The target is a Fido domain-containing protein from Halobacteria.

Target sequence: MSDELPTAKEILATHELVEEHWDLKYRGTRVAAPRLKFKRLLRRVSESEPVYPRAAALLREIATEHYFEDGNKRTAWLTMRDYLDRHGEKPADTGETAVQVMKRIRRFDTEELAIWLVTGDLDHDKLEP

Starting nanobody, numbered sequentially along the chain: DVQLVESGGGLVQAGGSLRLSCAASGFTGNNDLMYWGRQAPGKGREWVSGISHDGNTTYYADSVKGRFTISRDNAKNTLYLQMNNLKPEDTALYYCARIESSSMPYVYWGQGTQVTVSS

Predicted starting complex, target first:
């Protein structure tokens, strides 16, 4: 089965779900031409190897690039989870450590996040305040 | 074990109606929003409708507003989607979804039920 990256439209739809589920106060996109920007994001993500490197790239890019007024991290997480689900995979860590990783996601590069998604291994010093 | 099972799909002519059901089991409590989504052949998933745990708040995508009605029966742990005035562009695999309300959310999806609207 070929790799099944989400479309720009799917990322936007996932964010609409986040807005509705958490009743976000600030809604919509922060950027001009969001469909074009997500197409560019997906092109960059496709430069990584399937499956976990792409999942990590999706997670980091959406969480950190502020495409949305609010809910960027939740949208990133759900987009990454859905991508892994399409390939029969799941992240190794979904507990309290994962919460701390998302809060501090800028401290990790994409390769570190890919390893974390596969194994749960990470540099715990990067989780300290 | 948590499970979402959709039923009620089928083949219908344009202008017709269908009622979809989603039976939920294995979840503790009824504390979260539930949703219907759909995926057409060769297209991405899209949001259709959502409903709050008590049924008092409903949400609809613009493309289905006025034609589709979401409801739930908490005694039966069942979610419904009444689809009226169906159009060929409504053809899709329809699935229900529930988001786990935790700090690291996960979406539970059903396997879906096929709706095919002939012109």
């Amino acid at each position: 089965m070929s790799d099944e990256l989400p479309t720009a439209k799917e990322i936007l739809a996932t964010h609409e779900l986040v807005e509705e589920h958490w009743d976000l106060k600030y809604r919509g996109t922060r950027v001009a031409a969001p469909r074009l920007k997500f197409k560019r994001l997906l092109r960059r993500v496709s430069e990584s190897e399937p499956v976990y490197p792409r999942a990590a790239a999706l997670l980091r890019e959406i969480a950190t690039e502020h495409y949305f007024e609010d809910g960027n991290k939740r949208t990133a997480w759900l987009t990454m989870r859905d991508y892994l689900d399409r390939h029969g995979e799941k992240p190794a860590d979904t507990g309290e450590t994962a919460v701390q990783v998302m809060k501090r996601i800028r401290r990790f590069d994409t390769e570190e996040l890919a390893i974390w998604l596969v194994t749960g291994d990470l540099d715990h010093d990067k989780l300290e305040p | 074990d948590v499970q979402l099972v959709e039923s009620g799909g089928g083949l219908v002519q344009a202008g017709g109606s269908l009622r979809l059901s989603c039976a939920a089991s294995g979840f503790t409590g009824n504390n979260d929003l539930m949703y219907w989504g759909r995926q057409a052949p060769g297209k991405g998933r899209e949001w259709v409708s959502g409903i709050s745990h008590d049924g008092n708040t409903t949400y609809y995508a613009d493309s289905v507003k006025g034609r589709f009605t979401i409801s739930r029966d908490n005694a039966k742990n069942t979610l419904y989607l009444q689809m009226n005035n169906l159009k060929p562009e409504d053809t899709a695999l329809y699935y229900c979804a529930r988001i786990e309300s935790s700090s690291m959310p996960y979406v539970y999806w059903g396997q879906g039920t096929q709706v095919t609207v002939s012109s």

All structures and binding effects here are computed predictions, and none is measured.

Does L33D with I99L sacrifice predicted binding strength? In the starting binder, Leu33 of CDR1 rests against target His21, and Ile99 of CDR3 against target Leu17 and His21.

No, predicted strength improves, and this mutant becomes the parent sequence. Asp33 adds a hydrogen bond to His21, while Leu99 lies against His21 and target Trp22. Binder Ser101 also gains a hydrogen bond to His21, and binder Trp47 engages target Ala13 and Leu17. Polar partners probably suit the histidine ring, though neither mutation can be credited alone.

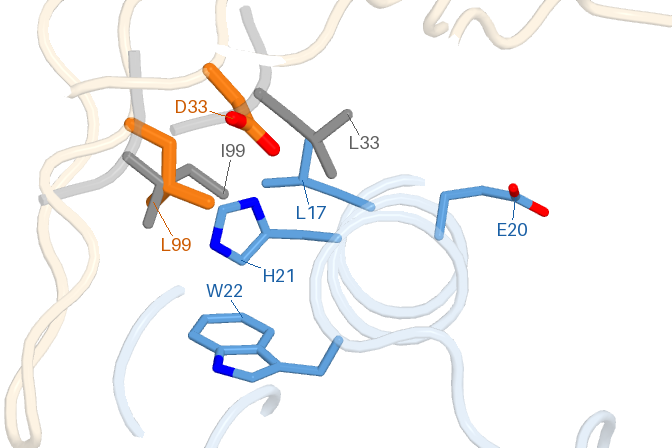
L33D and I99L, with old side chains gray, new ones orange, and target Leu17, Glu20, His21 and Trp22 blue. Throughout, dashed lines are the polar contacts of just the one model drawn; a bond that most other predictions lack is treated as absent in the text.

Does Y59H with L99I make the modelled binding better? Binder Tyr59, in CDR2, leans on target Glu20, and binder Leu99 on target His21 and Trp22.

No, it is predicted to bind worse, so the parent sequence stays. His59 still meets Glu20, but Ile99 trades Trp22 for target Leu17. Isoleucine's branching may fit less well here, although the smaller ring at 59 could also matter.

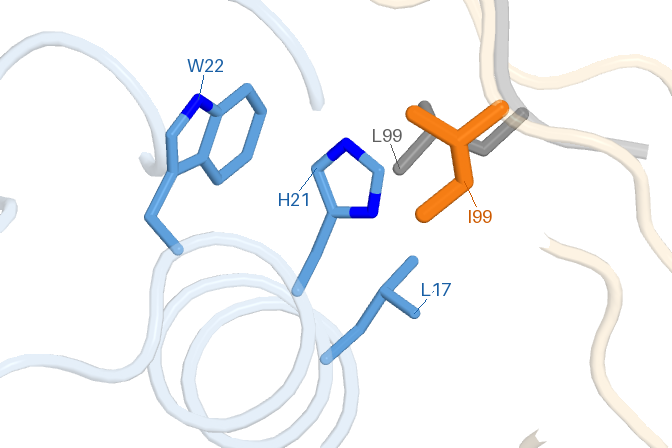
L99I beside target Leu17, His21 and Trp22.

Is predicted binding better after S103M and P105F, or not? In CDR3, Ser103 grazes target Val99, while Pro105 nestles among target Trp22, Trp77 and Leu78, its backbone hydrogen-bonded to Trp77.

It is predicted to be far worse, and the mutant is dropped. No reliable bound arrangement emerges, so new contacts are unknown. A bulky ring may not fit where the compact proline sits.

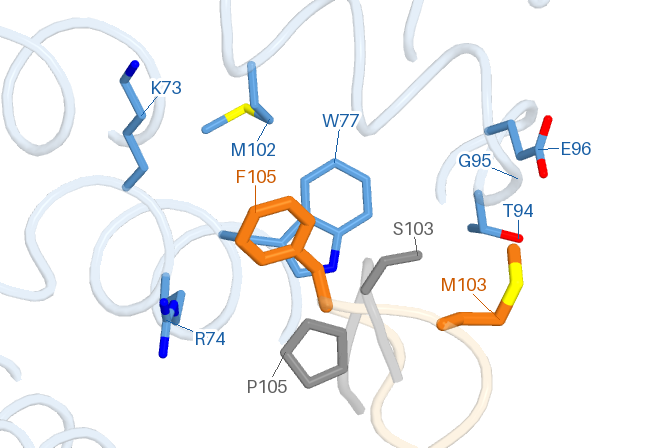
S103M and P105F with target Lys73, Arg74, Trp77, Thr94, Gly95, Glu96 and Met102.

What is the net effect when the parent sequence takes S103Y and P105Y? These replace the same serine near target Val99 and the proline against target Trp22, Trp77 and Leu78.

A large net loss in binding is predicted, and neither mutation is kept. Again the binder cannot be placed with confidence. Both mutants remove proline's rigidity and enlarge two nearby side chains, either of which could distort the loop.

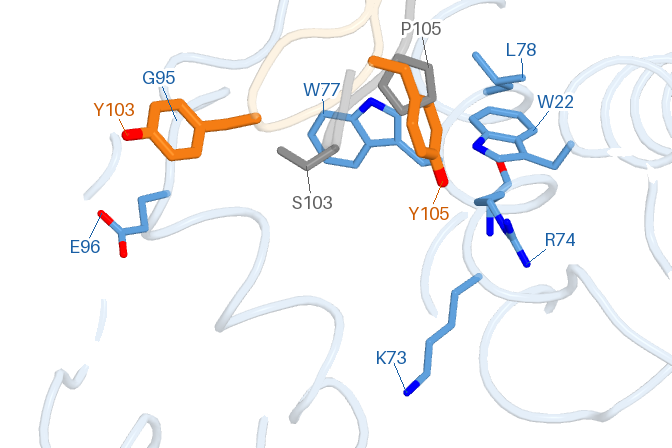
S103Y and P105Y with target Trp22, Lys73, Arg74, Trp77, Leu78, Gly95 and Glu96.

In what direction, if any, would L99P with S102G move predicted binding? Binder Leu99 contacts target His21 and Trp22, and binder Ser102 only brushes Trp22.

Sharply downward, in the prediction, so the parent sequence stands. The placement is too uncertain to read contacts from. Proline restricts the backbone and glycine loosens it, so together they may reshape CDR3.

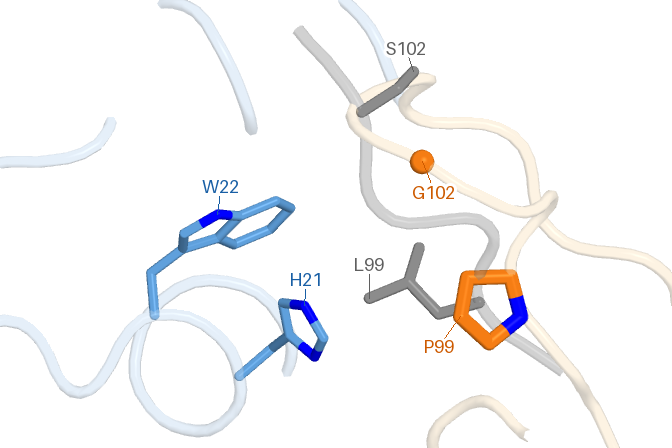
L99P and S102G, laid onto the parent's pose, with target His21 and Trp22.

Is computed binding increased, decreased or unchanged by T57R with V107I? Thr57 in CDR2 has no lasting target contact, and Val107 in CDR3 just skims target Leu17, Leu78 and Asp85.

Computed binding is increased, and both mutations join the parent sequence. Arg57 hydrogen-bonds to the backbone of target Glu20, Ile107 settles against Leu78, and binder Ser101 gains contact with target Trp22. Both larger side chains plausibly close gaps, though their contributions cannot be separated.

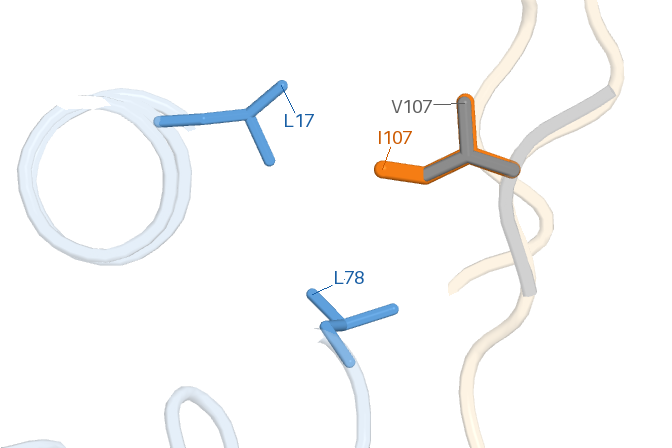
V107I beside target Leu17 and Leu78.

Does S101I with Y106W sacrifice predicted binding strength? Binder Ser101 hydrogen-bonds to target His21 and touches Trp22, while binder Tyr106 lies along target Arg81 and Asp85, hydrogen-bonding to the latter.

Yes, much predicted strength is sacrificed, and the mutant is set aside. Ile101 still touches His21 and Trp106 still covers Arg81 and Asp85, but both hydrogen bonds vanish. Larger, greasier side chains seem a poor match for these polar partners.

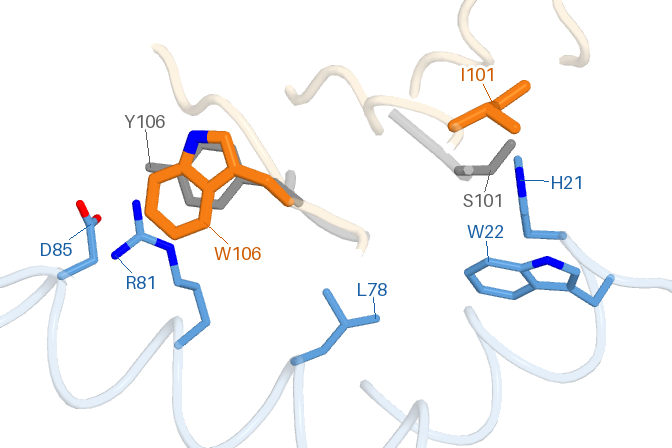
S101I and Y106W with target His21, Trp22, Leu78, Arg81 and Asp85.

Does S101Q with M104V improve modelled binding? Binder Ser101 sits at target His21 and Trp22, and Met104 of CDR3 stretches across target Trp77, Thr94, Ala98 and Val99.

No, modelled binding is worse, and the parent sequence is retained. Gln101 keeps only Trp22, and Val104 no longer reaches Thr94. Glutamine may be too long for serine's place, though the shorter valine could share the blame.

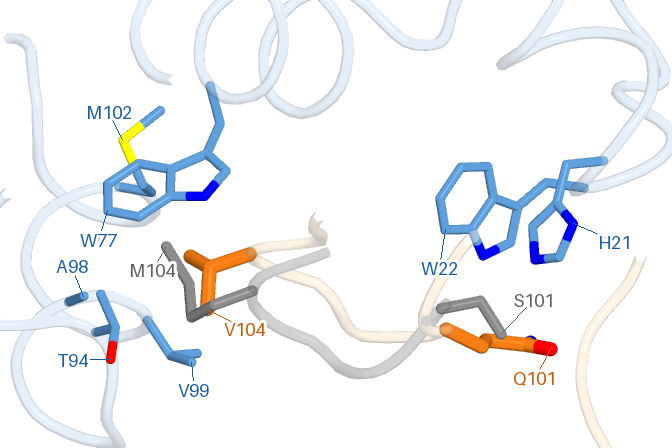
S101Q and M104V with target His21, Trp22, Trp77, Thr94, Ala98, Val99 and Met102.

Is predicted binding better after Y35H and S103T, or not? Tyr35 in CDR1 presses on target Leu17 and hydrogen-bonds to His21, while binder Ser103 lightly meets target Val99.

It is predicted to be much worse, and neither is kept. Thr103 rests on Val99 and His35 retains Leu17, but the His21 bond is gone. Binder Trp47, Arg57 and Tyr59 also lose hydrogen bonds to target Ala13, Glu20 and Glu16, respectively, suggesting that tyrosine helps seat this whole face.

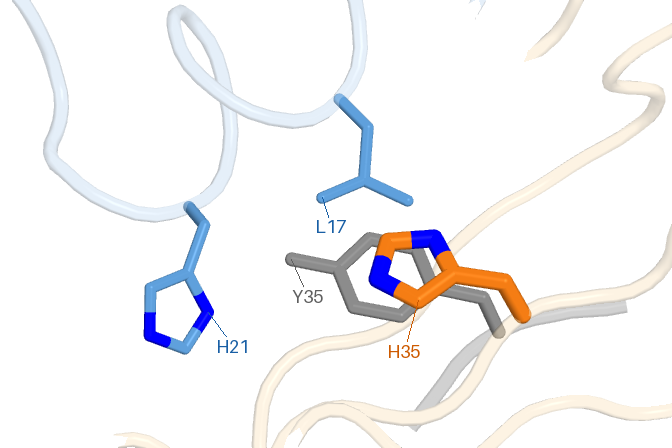
Y35H beside target Leu17 and His21.

What is the net effect of Y35L with M104W? Binder Tyr35 bridges target Leu17 and His21, and binder Met104 covers target Trp77, Thr94, Ala98 and Val99.

The prediction is a large net loss in binding, so the mutant is discarded. Leu35 keeps Leu17 but cannot hydrogen-bond to His21. Trp104 additionally reaches target Lys73, Arg74 and Met102, while binder Tyr59 and Ser101 lose contacts. The wider coverage may shift the binder, or simply fail to offset the missing tyrosine.

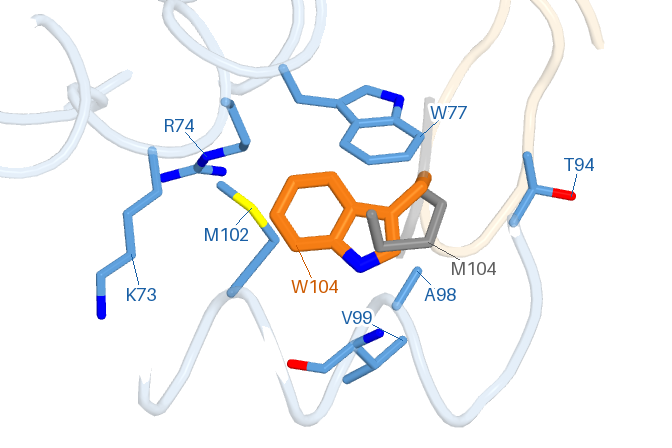
M104W with target Lys73, Arg74, Trp77, Thr94, Ala98, Val99 and Met102.

In what direction, if any, would G55S with M104T move predicted binding? Gly55 in CDR2 makes no consistent target contact, whereas binder Met104 spans target Trp77, Thr94, Ala98 and Val99.

Predicted binding stays about where it is, and the parent sequence is unchanged. Ser55 finds no steady partner, and Thr104 holds only Trp77. Methionine's broader reach therefore appears dispensable.

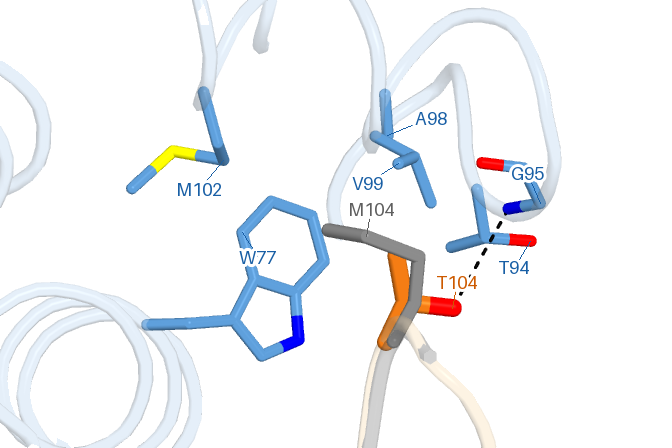
M104T with target Trp77, Thr94, Gly95, Ala98, Val99 and Met102.

Is computed binding increased, decreased or unchanged by L99I with Y106F? In this parent, Leu99 touches target Leu17, His21 and Trp22, and Tyr106 contacts target Arg81 and hydrogen-bonds to Asp85.

Computed binding is decreased, and both are left behind. Ile99 again loses Trp22, Phe106 stays in place without the hydroxyl that bonds Asp85, and binder Ser101 lets go of His21 and Trp22. Either the altered branching or the missing hydroxyl could be responsible.

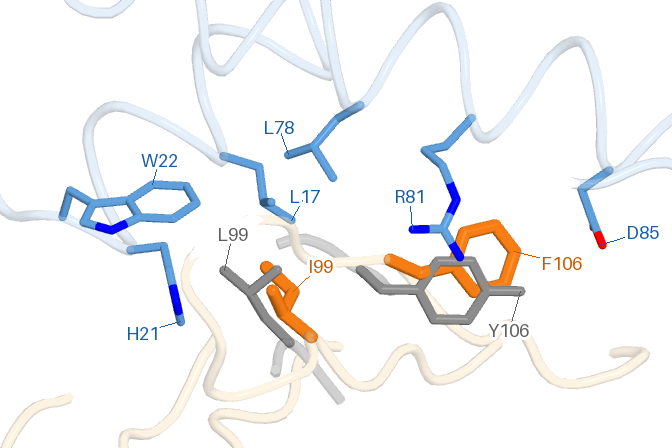
L99I and Y106F with target Leu17, His21, Trp22, Leu78, Arg81 and Asp85.

Does S101R with M104S sacrifice predicted binding strength? Binder Ser101 engages target His21 and Trp22, and binder Met104 lies over target Trp77, Thr94, Ala98 and Val99.

Yes, predicted strength falls steeply, so the parent sequence remains. Arg101 scarcely meets His21. Ser104 keeps Trp77 and Thr94 and hydrogen-bonds to the latter's backbone. Since a small threonine seems tolerated at 104, the long, charged arginine is the likelier cause.

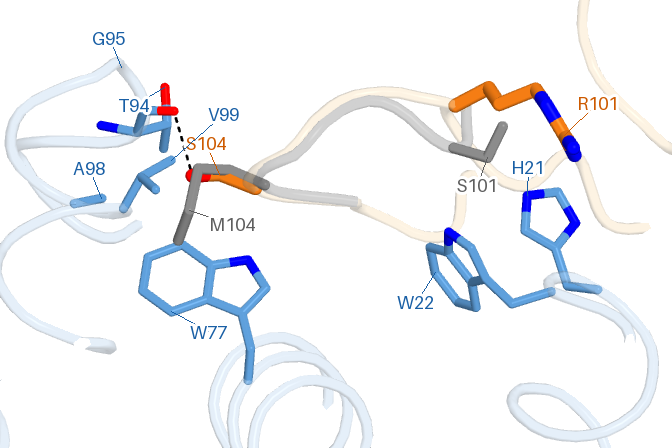
S101R and M104S with target His21, Trp22, Trp77, Thr94, Gly95, Ala98 and Val99.

Does Y35R with M104N make modelled binding better? Binder Tyr35 contacts target Leu17 and His21, and binder Met104 occupies the patch around target Trp77 and Val99.

No, the mutant is predicted to bind worse and is not carried forward. Arg35 retains Leu17 without the His21 hydrogen bond, while Asn104 touches Trp77 and bonds to the backbone of target Gly95. Every replacement of Tyr35 loses that His21 bond, making it a plausible common cause.

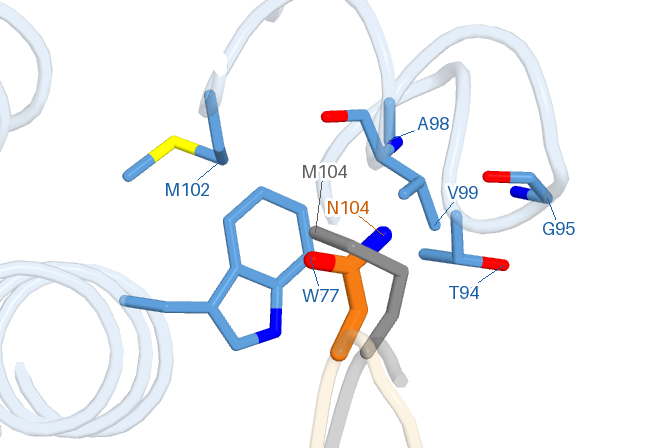
M104N with target Trp77, Thr94, Gly95, Ala98, Val99 and Met102.

Is predicted binding better after N56S and Y106R, or not? Asn56 in CDR2 has no stable target contact, and binder Tyr106 rests on target Arg81 and hydrogen-bonds to Asp85.

It is predicted to be better, and both mutations are kept. Ser56 stays unengaged, while Arg106 forms a salt bridge with Asp85 despite lying against the like-charged Arg81. Binder Trp109 gains a hydrogen bond to target Asp82, and binder Ser101 loses target His21 and Trp22. The new polar pairings probably outweigh those costs.

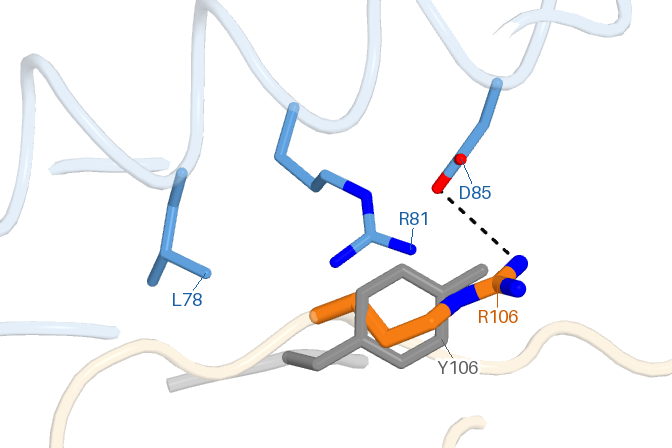
Y106R beside target Leu78, Arg81 and Asp85.

The best design overall carries L33D, N56S, T57R, I99L, Y106R and V107I. It has a confidently modelled interface and is predicted to bind far better than the start.

Final sequence: DVQLVESGGGLVQAGGSLRLSCAASGFTGNNDDMYWGRQAPGKGREWVSGISHDGSRTYYADSVKGRFTISRDNAKNTLYLQMNNLKPEDTALYYCARLESSSMPRIYWGQGTQVTVSS

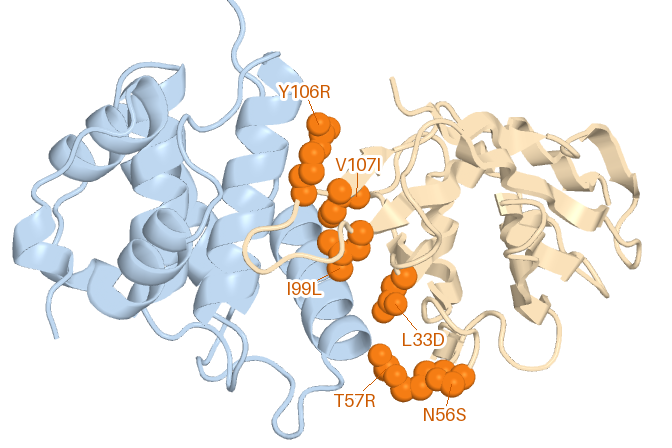
The final complex, with the target pale blue, the binder pale orange, and side chains that differ from the start as orange spheres.

The predictions favor a binder that surrounds target His21 with hydrogen-bonding partners, Asp33 and Tyr35, and covers target Leu17, Trp22 and Leu78 with hydrophobic Trp47, Leu99, Pro105 and Ile107. They also favor an arginine at 57 that reaches the backbone of target Glu20, and a side chain at 106 that bonds to target Asp85, with arginine in the best design. Binder position 104 contacts target Trp77 and appears to accept methionine or threonine. Position 101 seems best kept small, even though serine's own contacts can be spared.

Because the mutations come in pairs, the warnings are inferences. The predictions disfavor replacing binder Tyr35, putting isoleucine or proline at 99, enlarging 101, crowding 103 and 105 with bulky residues, and leaving target Asp85 without a polar partner at 106.